# Nanobody recognition of flagellar assembly factor FliW 1

The target was flagellar assembly factor FliW 1 from Helicobacter pylori.

Target sequence: MNYFLKAPILGFEHINEVRLEKIDSLFSRLMGQTNSPMALDMVLVNPYCLREYSFVIPKYIELLLELDSHSKVEVYCVVVLQKNLEDSMVNFLAPLVFNSKNGFGAQVALSMMDYPDFGFRDPLKSFVVKERERA

Starting nanobody, numbered sequentially along the chain: QVQLQESGGGLVQAGGSLRLSCAASGTNFEDRFFGWYRQAPGKEREFVATIYPGGLIAYADSVKGRFTISRDNAKNTVYLQMNSLKPEDTAVYYCAVGDSRYLTPSYWGQGTQVTVSS

Structure prediction before any mutation:
Amino acid sequence: MNYFLKAPILGFEHINEVRLEKIDSLFSRLMGQTNSPMALDMVLVNPYCLREYSFVIPKYIELLLELDSHSKVEVYCVVVLQKNLEDSMVNFLAPLVFNSKNGFGAQVALSMMDYPDFGFRDPLKSFVVKERERA
Amino acid sequence: QVQLQESGGGLVQAGGSLRLSCAASGTNFEDRFFGWYRQAPGKEREFVATIYPGGLIAYADSVKGRFTISRDNAKNTVYLQMNSLKPEDTAVYYCAVGDSRYLTPSYWGQGTQVTVSS
């Protein structure tokens, strides 16, 4: 699905149109929709599959994305893949929020003071679900 | 060279169970992700389940809670336990393997037919 970014992705402030393609329930790919030779191409992870994850969407983001009670909000975190997948790093302090109803998206900056258990570079191996152990 | 051999397909009544197996050779089994995909007649191949190195697992929404993917590193084998089968699960099921750095399958098995009767 194509999205228009109402707030930019850090480090890619010149890219305002992106395409989100789901790979599976865990990973997605995000690609910039620009003629720039340094086009955005990154992997996203569904944070709800990795850990307990919740945050308050800031009011200004609600306004930018035109969120209402019927909006379908999708949340992803950027992951930097490593040769060993378990060592890949997730940024839980800068989620991407998409309103799939209207095609608006934004990256949200969360404060570590408000979310002390979230990190900028948390390894995936820290969040591998061991469902048999928890049952 | 990488070879994948699926087995365990067949005919089963709705509500029944099947276990698919995928024996892998010619690859470093522990460093690769493995997936199950399926293709019904006249439809595009669709994702069913993936198991990544280190134990991360992904499922399609349509099979979540009914299907379980697992791997046995000692046997170089990936499994798909399919419970509560429905007629819409009827398809050719493919095992696939790929490099976790690219998240795209590089090699595919020949497929095994699963038919779920009402």

All structures and binding effects described here were predicted by computation, not measured.

## 1. P53Y+G55Y

The first candidate, P53Y+G55Y, was predicted to be harmful. In the binder's CDR2, Pro53 had only grazed target Glu86, and Gly55 target Val128. Two aromatic rings may have crowded this turn, but no reliable pose emerged to show it.

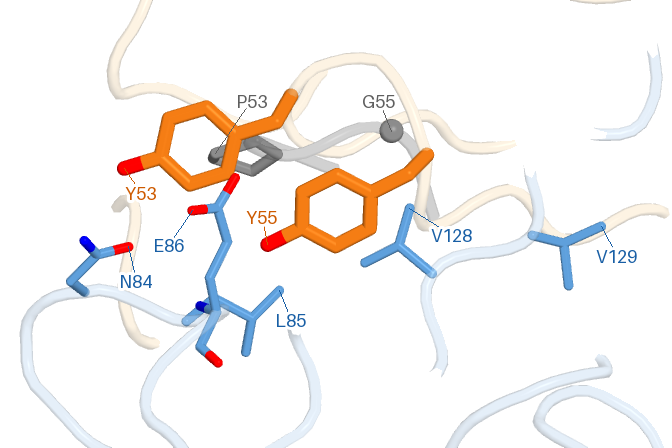
P53Y+G55Y overlaid on the parent pose near target Glu86 and Val128, with old side chains gray, new ones orange and target residues blue. In every panel, a dashed line is a polar contact in that particular model; a bond that most other predictions lack is treated as absent in the text.

## 2. S100Q+L103Y

Predicted affinity decreased with S100Q+L103Y. In CDR3, Ser100 had rested against target Leu85, and Leu103 against a hydrophobic patch of target Ile23, Phe27 and Val43. The new pose was uncertain, though a larger, more polar tyrosine might suit that patch poorly.

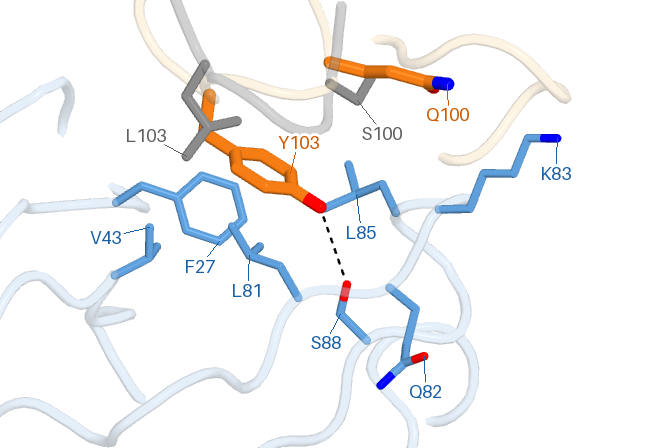
S100Q+L103Y near target Phe27, Val43 and Leu85.

## 3. T50E+S100V

T50E+S100V was predicted to destabilize the complex. Thr50 of CDR2 had lain at the edge of target Asp24, where a glutamate could be repelled. Without a dependable pose, it was unclear whether Val100 could replace the serine against target Leu85.

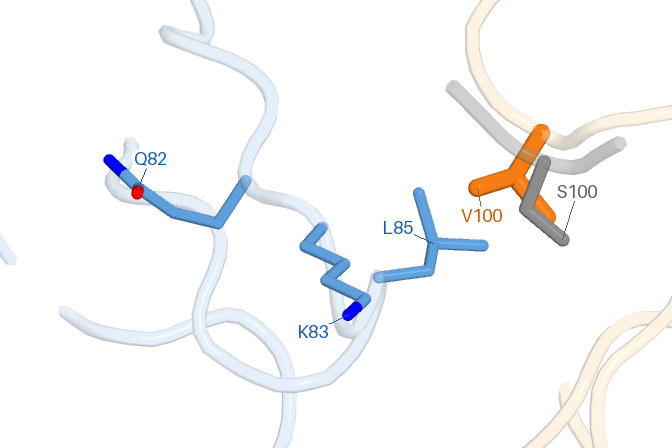
S100V overlaid on the parent pose beside target Lys83 and Leu85.

## 4. Y52H+A58M

The CDR2 changes Y52H+A58M lowered predicted affinity. Tyr52 had hydrogen-bonded to target Asp24 and packed against target Leu26, Phe27 and Leu85, while Ala58 also touched that aspartate. The candidate could not be placed confidently; histidine may have covered the hydrophobic surface less well.

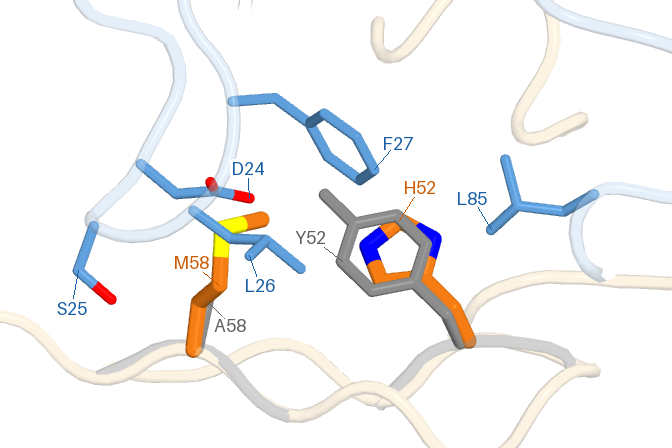
Y52H+A58M overlaid on the parent pose near target Asp24, Leu26, Phe27 and Leu85.

## 5. Y52L+G55Y

Y52L+G55Y was predicted to be harmful. Leucine could not supply Tyr52's hydrogen bond to target Asp24, and Tyr55 added bulk near target Val128. Either could have been responsible, and the pose was unresolved.

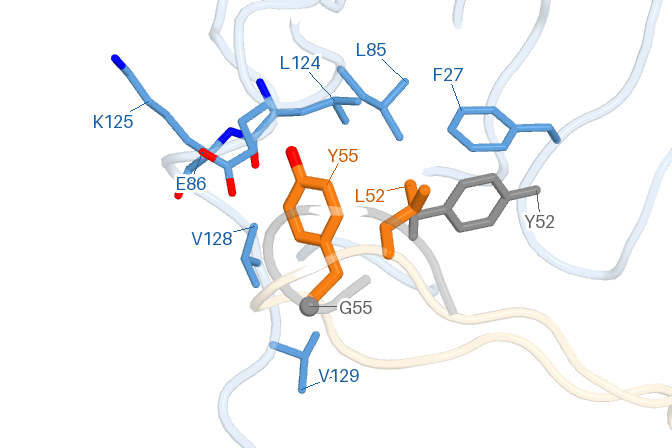
Y52L+G55Y overlaid on the parent pose near target Phe27, Leu85 and Val128.

## 6. G54K+S100Q

G54K+S100Q was predicted to be harmless but no improvement, and was not kept. Where Gly54 had made only glancing contacts, Lys54 packed against target Glu86 and formed a backbone hydrogen bond to target Arg132. Gln100 added contact with target Asn84 and a hydrogen bond to the backbone of target Leu85. Lost CDR2 packing on target Leu26 and Leu124 may have offset these gains. The tolerance of Gln100 cast suspicion on L103Y in candidate 2.

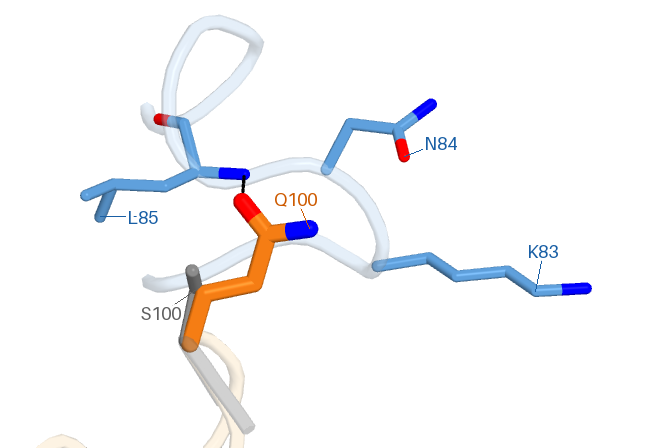
S100Q beside target Lys83, Asn84 and Leu85.

## 7. P53A+Y59R

With P53A+Y59R, predicted affinity decreased. Pro53 had contributed little direct contact, and Tyr59 of CDR2 had bonded to target Ser25 through a backbone hydrogen bond, which arginine could in principle retain. The old contacts offered no explanation, and no reliable new pose was found.

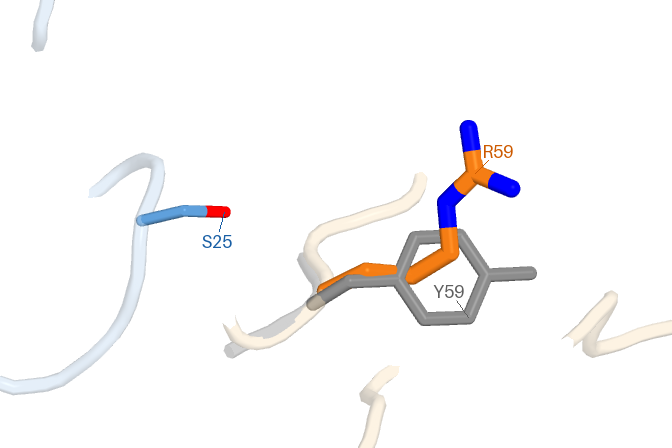
Y59R beside target Ser25.

## 8. D31R+Y102T

D31R+Y102T was predicted to stabilize the complex and became the parent sequence. In CDR3, Tyr102 had only brushed target Arg29, whereas Thr102 formed a backbone hydrogen bond to it, a plausible source of the gain. In CDR1, Asp31 had lacked a steady partner, and Arg31 lay near the like charge of target Lys83, which did not explain an improvement.

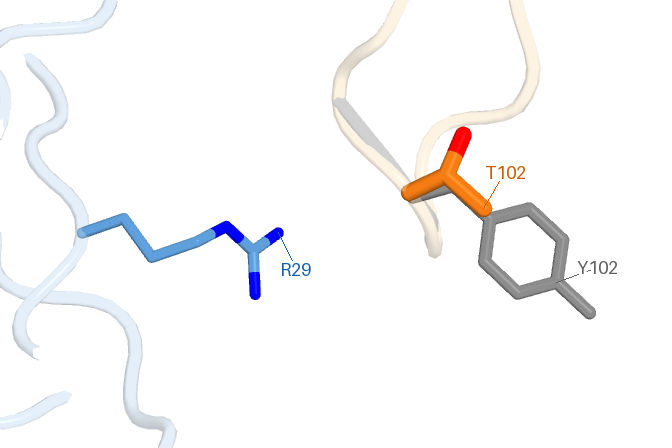
Y102T beside target Arg29.

## 9. Y52E+G55F

Predicted affinity decreased sharply with Y52E+G55F, and no credible pose remained. Glutamate replaced the ring that had lain on target Phe27 and Leu85, and probably brought negative charge toward target Asp24. Phe55 again put bulk near target Val128.

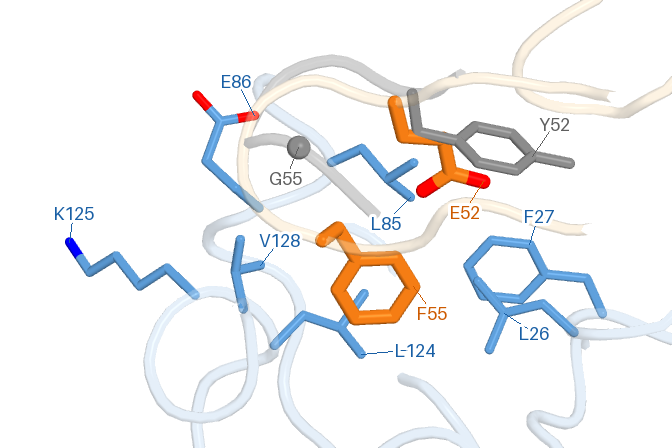
Y52E+G55F overlaid on the parent pose near target Phe27, Leu85 and Val128.

## 10. G54V+G55I

G54V+G55I was predicted to be very harmful. Both glycines had skimmed target Val128, and the candidate had no trustworthy pose. Glycine permits backbone angles that β-branched residues resist, so the CDR2 turn may have been strained. Since position 54 had accepted lysine, size alone there was an unlikely cause.

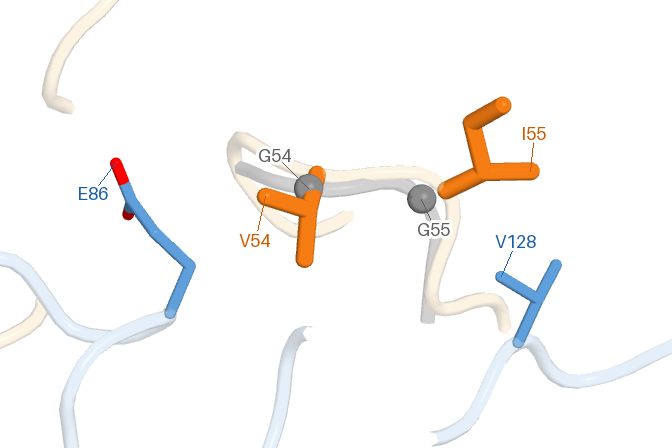
G54V+G55I near target Glu86 and Val128.

## 11. S100E+T104R

The CDR3 changes S100E+T104R increased predicted affinity and were carried forward. Glu100 kept the serine's packing on target Leu85 and added a hydrogen bond to that residue's backbone. Thr104 had made no steady contact, but Arg104 formed a salt bridge with target Glu21. These bonds apparently outweighed the like charges near them, target Glu86 for Glu100 and target Arg29 for Arg104.

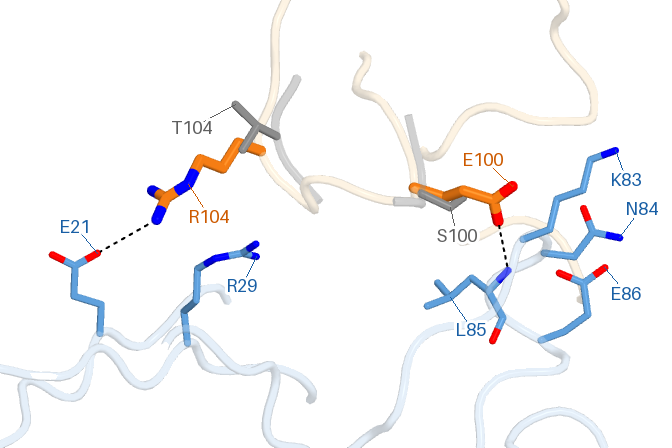
S100E+T104R among target Glu21, Arg29, Leu85 and Glu86.

## 12. A58V+E100D

A58V+E100D left predicted affinity about unchanged, and the parent sequence stayed. Val58 packed against target Asp24 and Leu26, which alanine now scarcely reached, and binder Phe33, Tyr37 and Thr50 gained contacts on the same target loop. The shorter Asp100, however, lost both the packing and the hydrogen bond at target Leu85. Binder Arg31 also lost bonds it had by then formed with target Asn84 and Glu86. Gains and losses seemed to cancel.

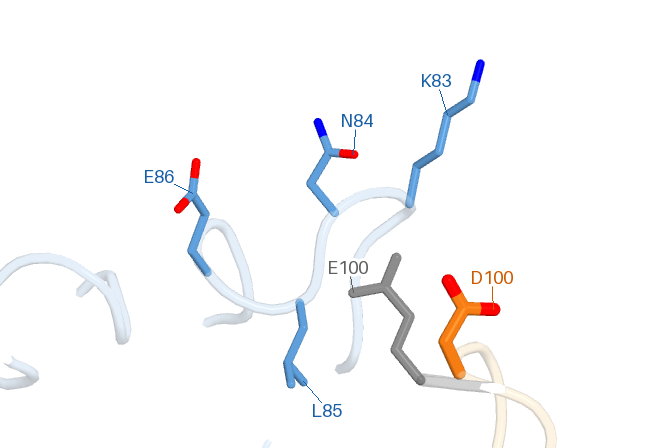
E100D near target Lys83, Asn84, Leu85 and Glu86.

## 13. R101Y+R104N

R101Y+R104N was predicted to destabilize the complex greatly. Tyr101 packed against target Lys83, which Arg101 had only grazed, but Asn104 gave up the salt bridge to target Glu21. Losing that ion pair was the likelier cause, although the two CDR3 changes were not separated.

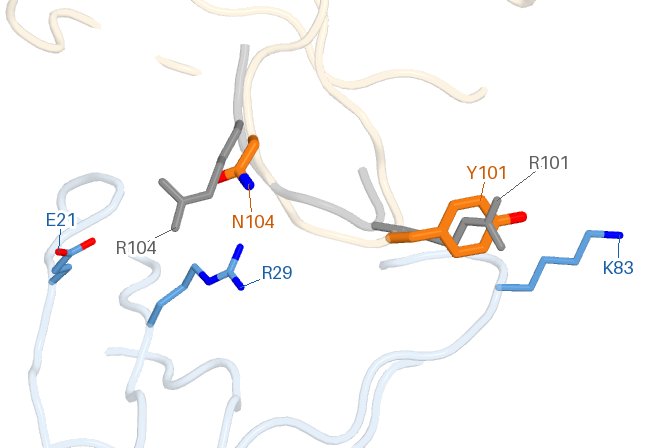
R101Y+R104N near target Glu21, Arg29 and Lys83.

## 14. Y52H+L103V

Y52H+L103V brought a large decrease in predicted affinity. His52 kept the tyrosine's contacts with target Asp24, Phe27 and Leu85, while the shorter Val103 no longer reached target Ile23. The pose shifted, gaining contacts along that isoleucine's loop but pulling binder Glu100 off target Leu85. Both smaller side chains may have fitted less snugly, even where they kept their partners.

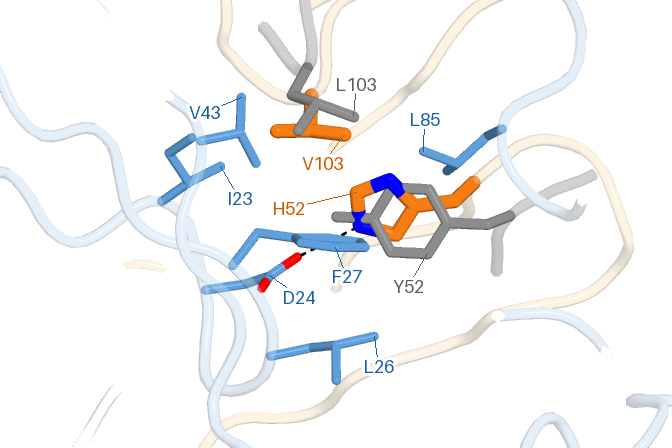
Y52H+L103V among target Ile23, Asp24, Phe27, Val43 and Leu85.

## 15. Y52T+T102Q

Y52T+T102Q was predicted to be strongly harmful and yielded no dependable pose. Threonine was probably too short to span target Asp24, Phe27 and Leu85 as Tyr52 had. Whether Gln102 kept the backbone hydrogen bond to target Arg29 could not be judged.

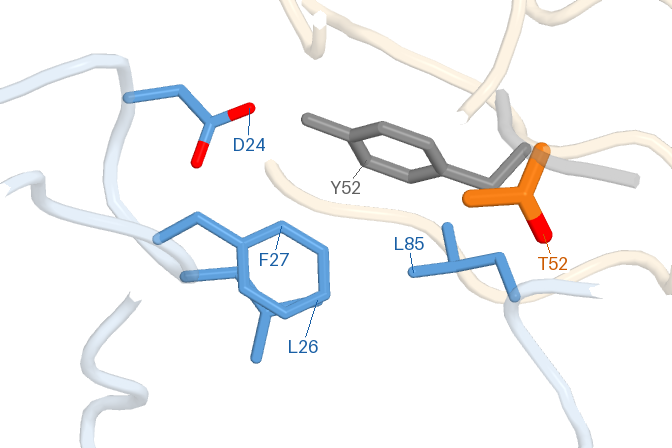
Y52T overlaid on the parent pose near target Asp24, Phe27 and Leu85.

## 16. A58V+S106D

A58V+S106D was predicted to be helpful and became the parent sequence. Val58 again turned marginal contact into packing on target Asp24 and Leu26. The pose shifted, bringing binder Phe33 and Tyr37 onto target Ile23 and framework Phe47 onto target Ser25, while binder Arg31 lost its bonds. Neither serine nor aspartate at CDR3 position 106 touched the target steadily. Comparison with candidate 12 suggested that valine helped when Glu100 was retained, although Asp106 could have contributed indirectly.

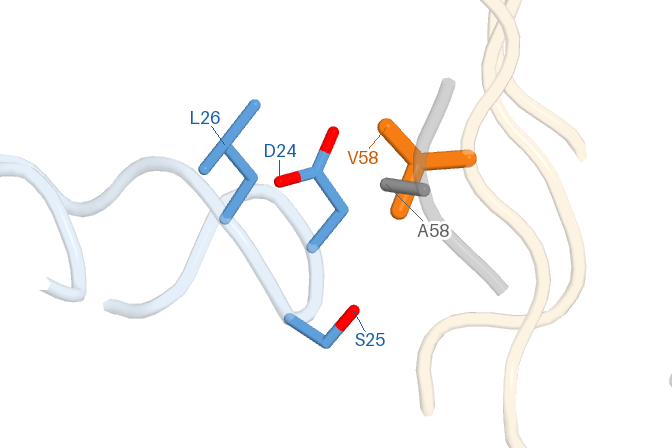
A58V against target Asp24, Ser25 and Leu26.

## 17. G54A+T102Q

Predicted affinity decreased with G54A+T102Q. Ala54, like the glycine, made only fleeting contacts, and Gln102 preserved the backbone hydrogen bond to target Arg29. Binder Leu103 lost its packing on target Ile23, but the contacts did not clearly account for the outcome.

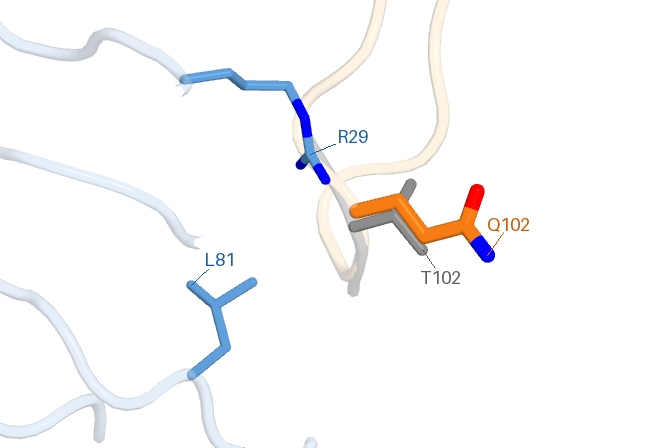
T102Q near target Arg29 and Leu81.

## 18. P53A+P105L

P53A+P105L was predicted to stabilize the complex and was kept. Position 53 had no steady contact before or after, and CDR3 position 105 merely exchanged a light touch on target Arg29 for one on target Ile23. Binder Gly54 gained a backbone hydrogen bond to target Arg132, although Leu103 left target Ile23. Removing the prolines may have let the loops settle differently. The presence of Ala53 here pointed to Y59R as the likelier liability in candidate 7.

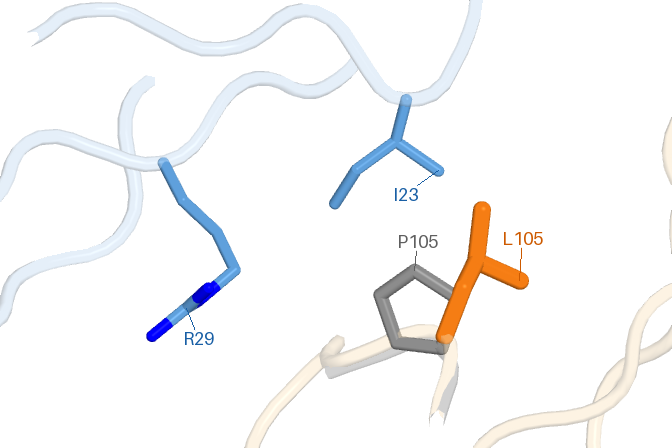
P105L near target Ile23 and Arg29.

## What the target favored

Candidate 18 was the best overall, with a confidently modelled interface and far higher predicted affinity than the starting nanobody. It carried D31R+P53A+A58V+S100E+Y102T+T104R+P105L+S106D.

Final sequence: QVQLQESGGGLVQAGGSLRLSCAASGTNFERRFFGWYRQAPGKEREFVATIYAGGLIVYADSVKGRFTISRDNAKNTVYLQMNSLKPEDTAVYYCAVGDERTLRLDYWGQGTQVTVSS

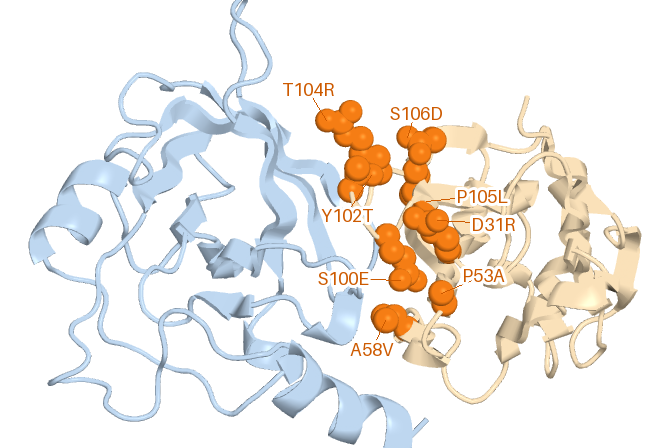
The final complex, with the target pale blue, the binder pale orange and side chains that differ from the start as orange spheres.

The predictions favored two anchors on the hydrophobic surface around target Phe27 and Leu85. Binder Tyr52 combined a broad ring with a hydrogen bond to target Asp24, and binder Leu103 supplied a medium-sized aliphatic chain that also met target Val43 and Leu81. Every candidate that replaced either had lower predicted affinity, though each carried a second change.

The target loop from Ile23 to Leu26 suited a compact hydrophobic valine at binder position 58, supported by packing from binder Phe33 and Phe47 and hydrogen bonds from binder Tyr37 and Thr50. Position 100 favored a side chain long enough to lie along target Leu85, such as glutamate. Position 104 favored arginine, whose salt-bridge partner in the final model was target Asp41 rather than Glu21. Binder Leu56 covered target Val128, and threonine was the preferred residue tried at position 102.

The predictions argued against acidic side chains facing target Asp24, bulky replacements for binder Gly55, and smaller residues at binder positions 52, 103 and 104. Because changes always came in pairs, each of these preferences remained an inference.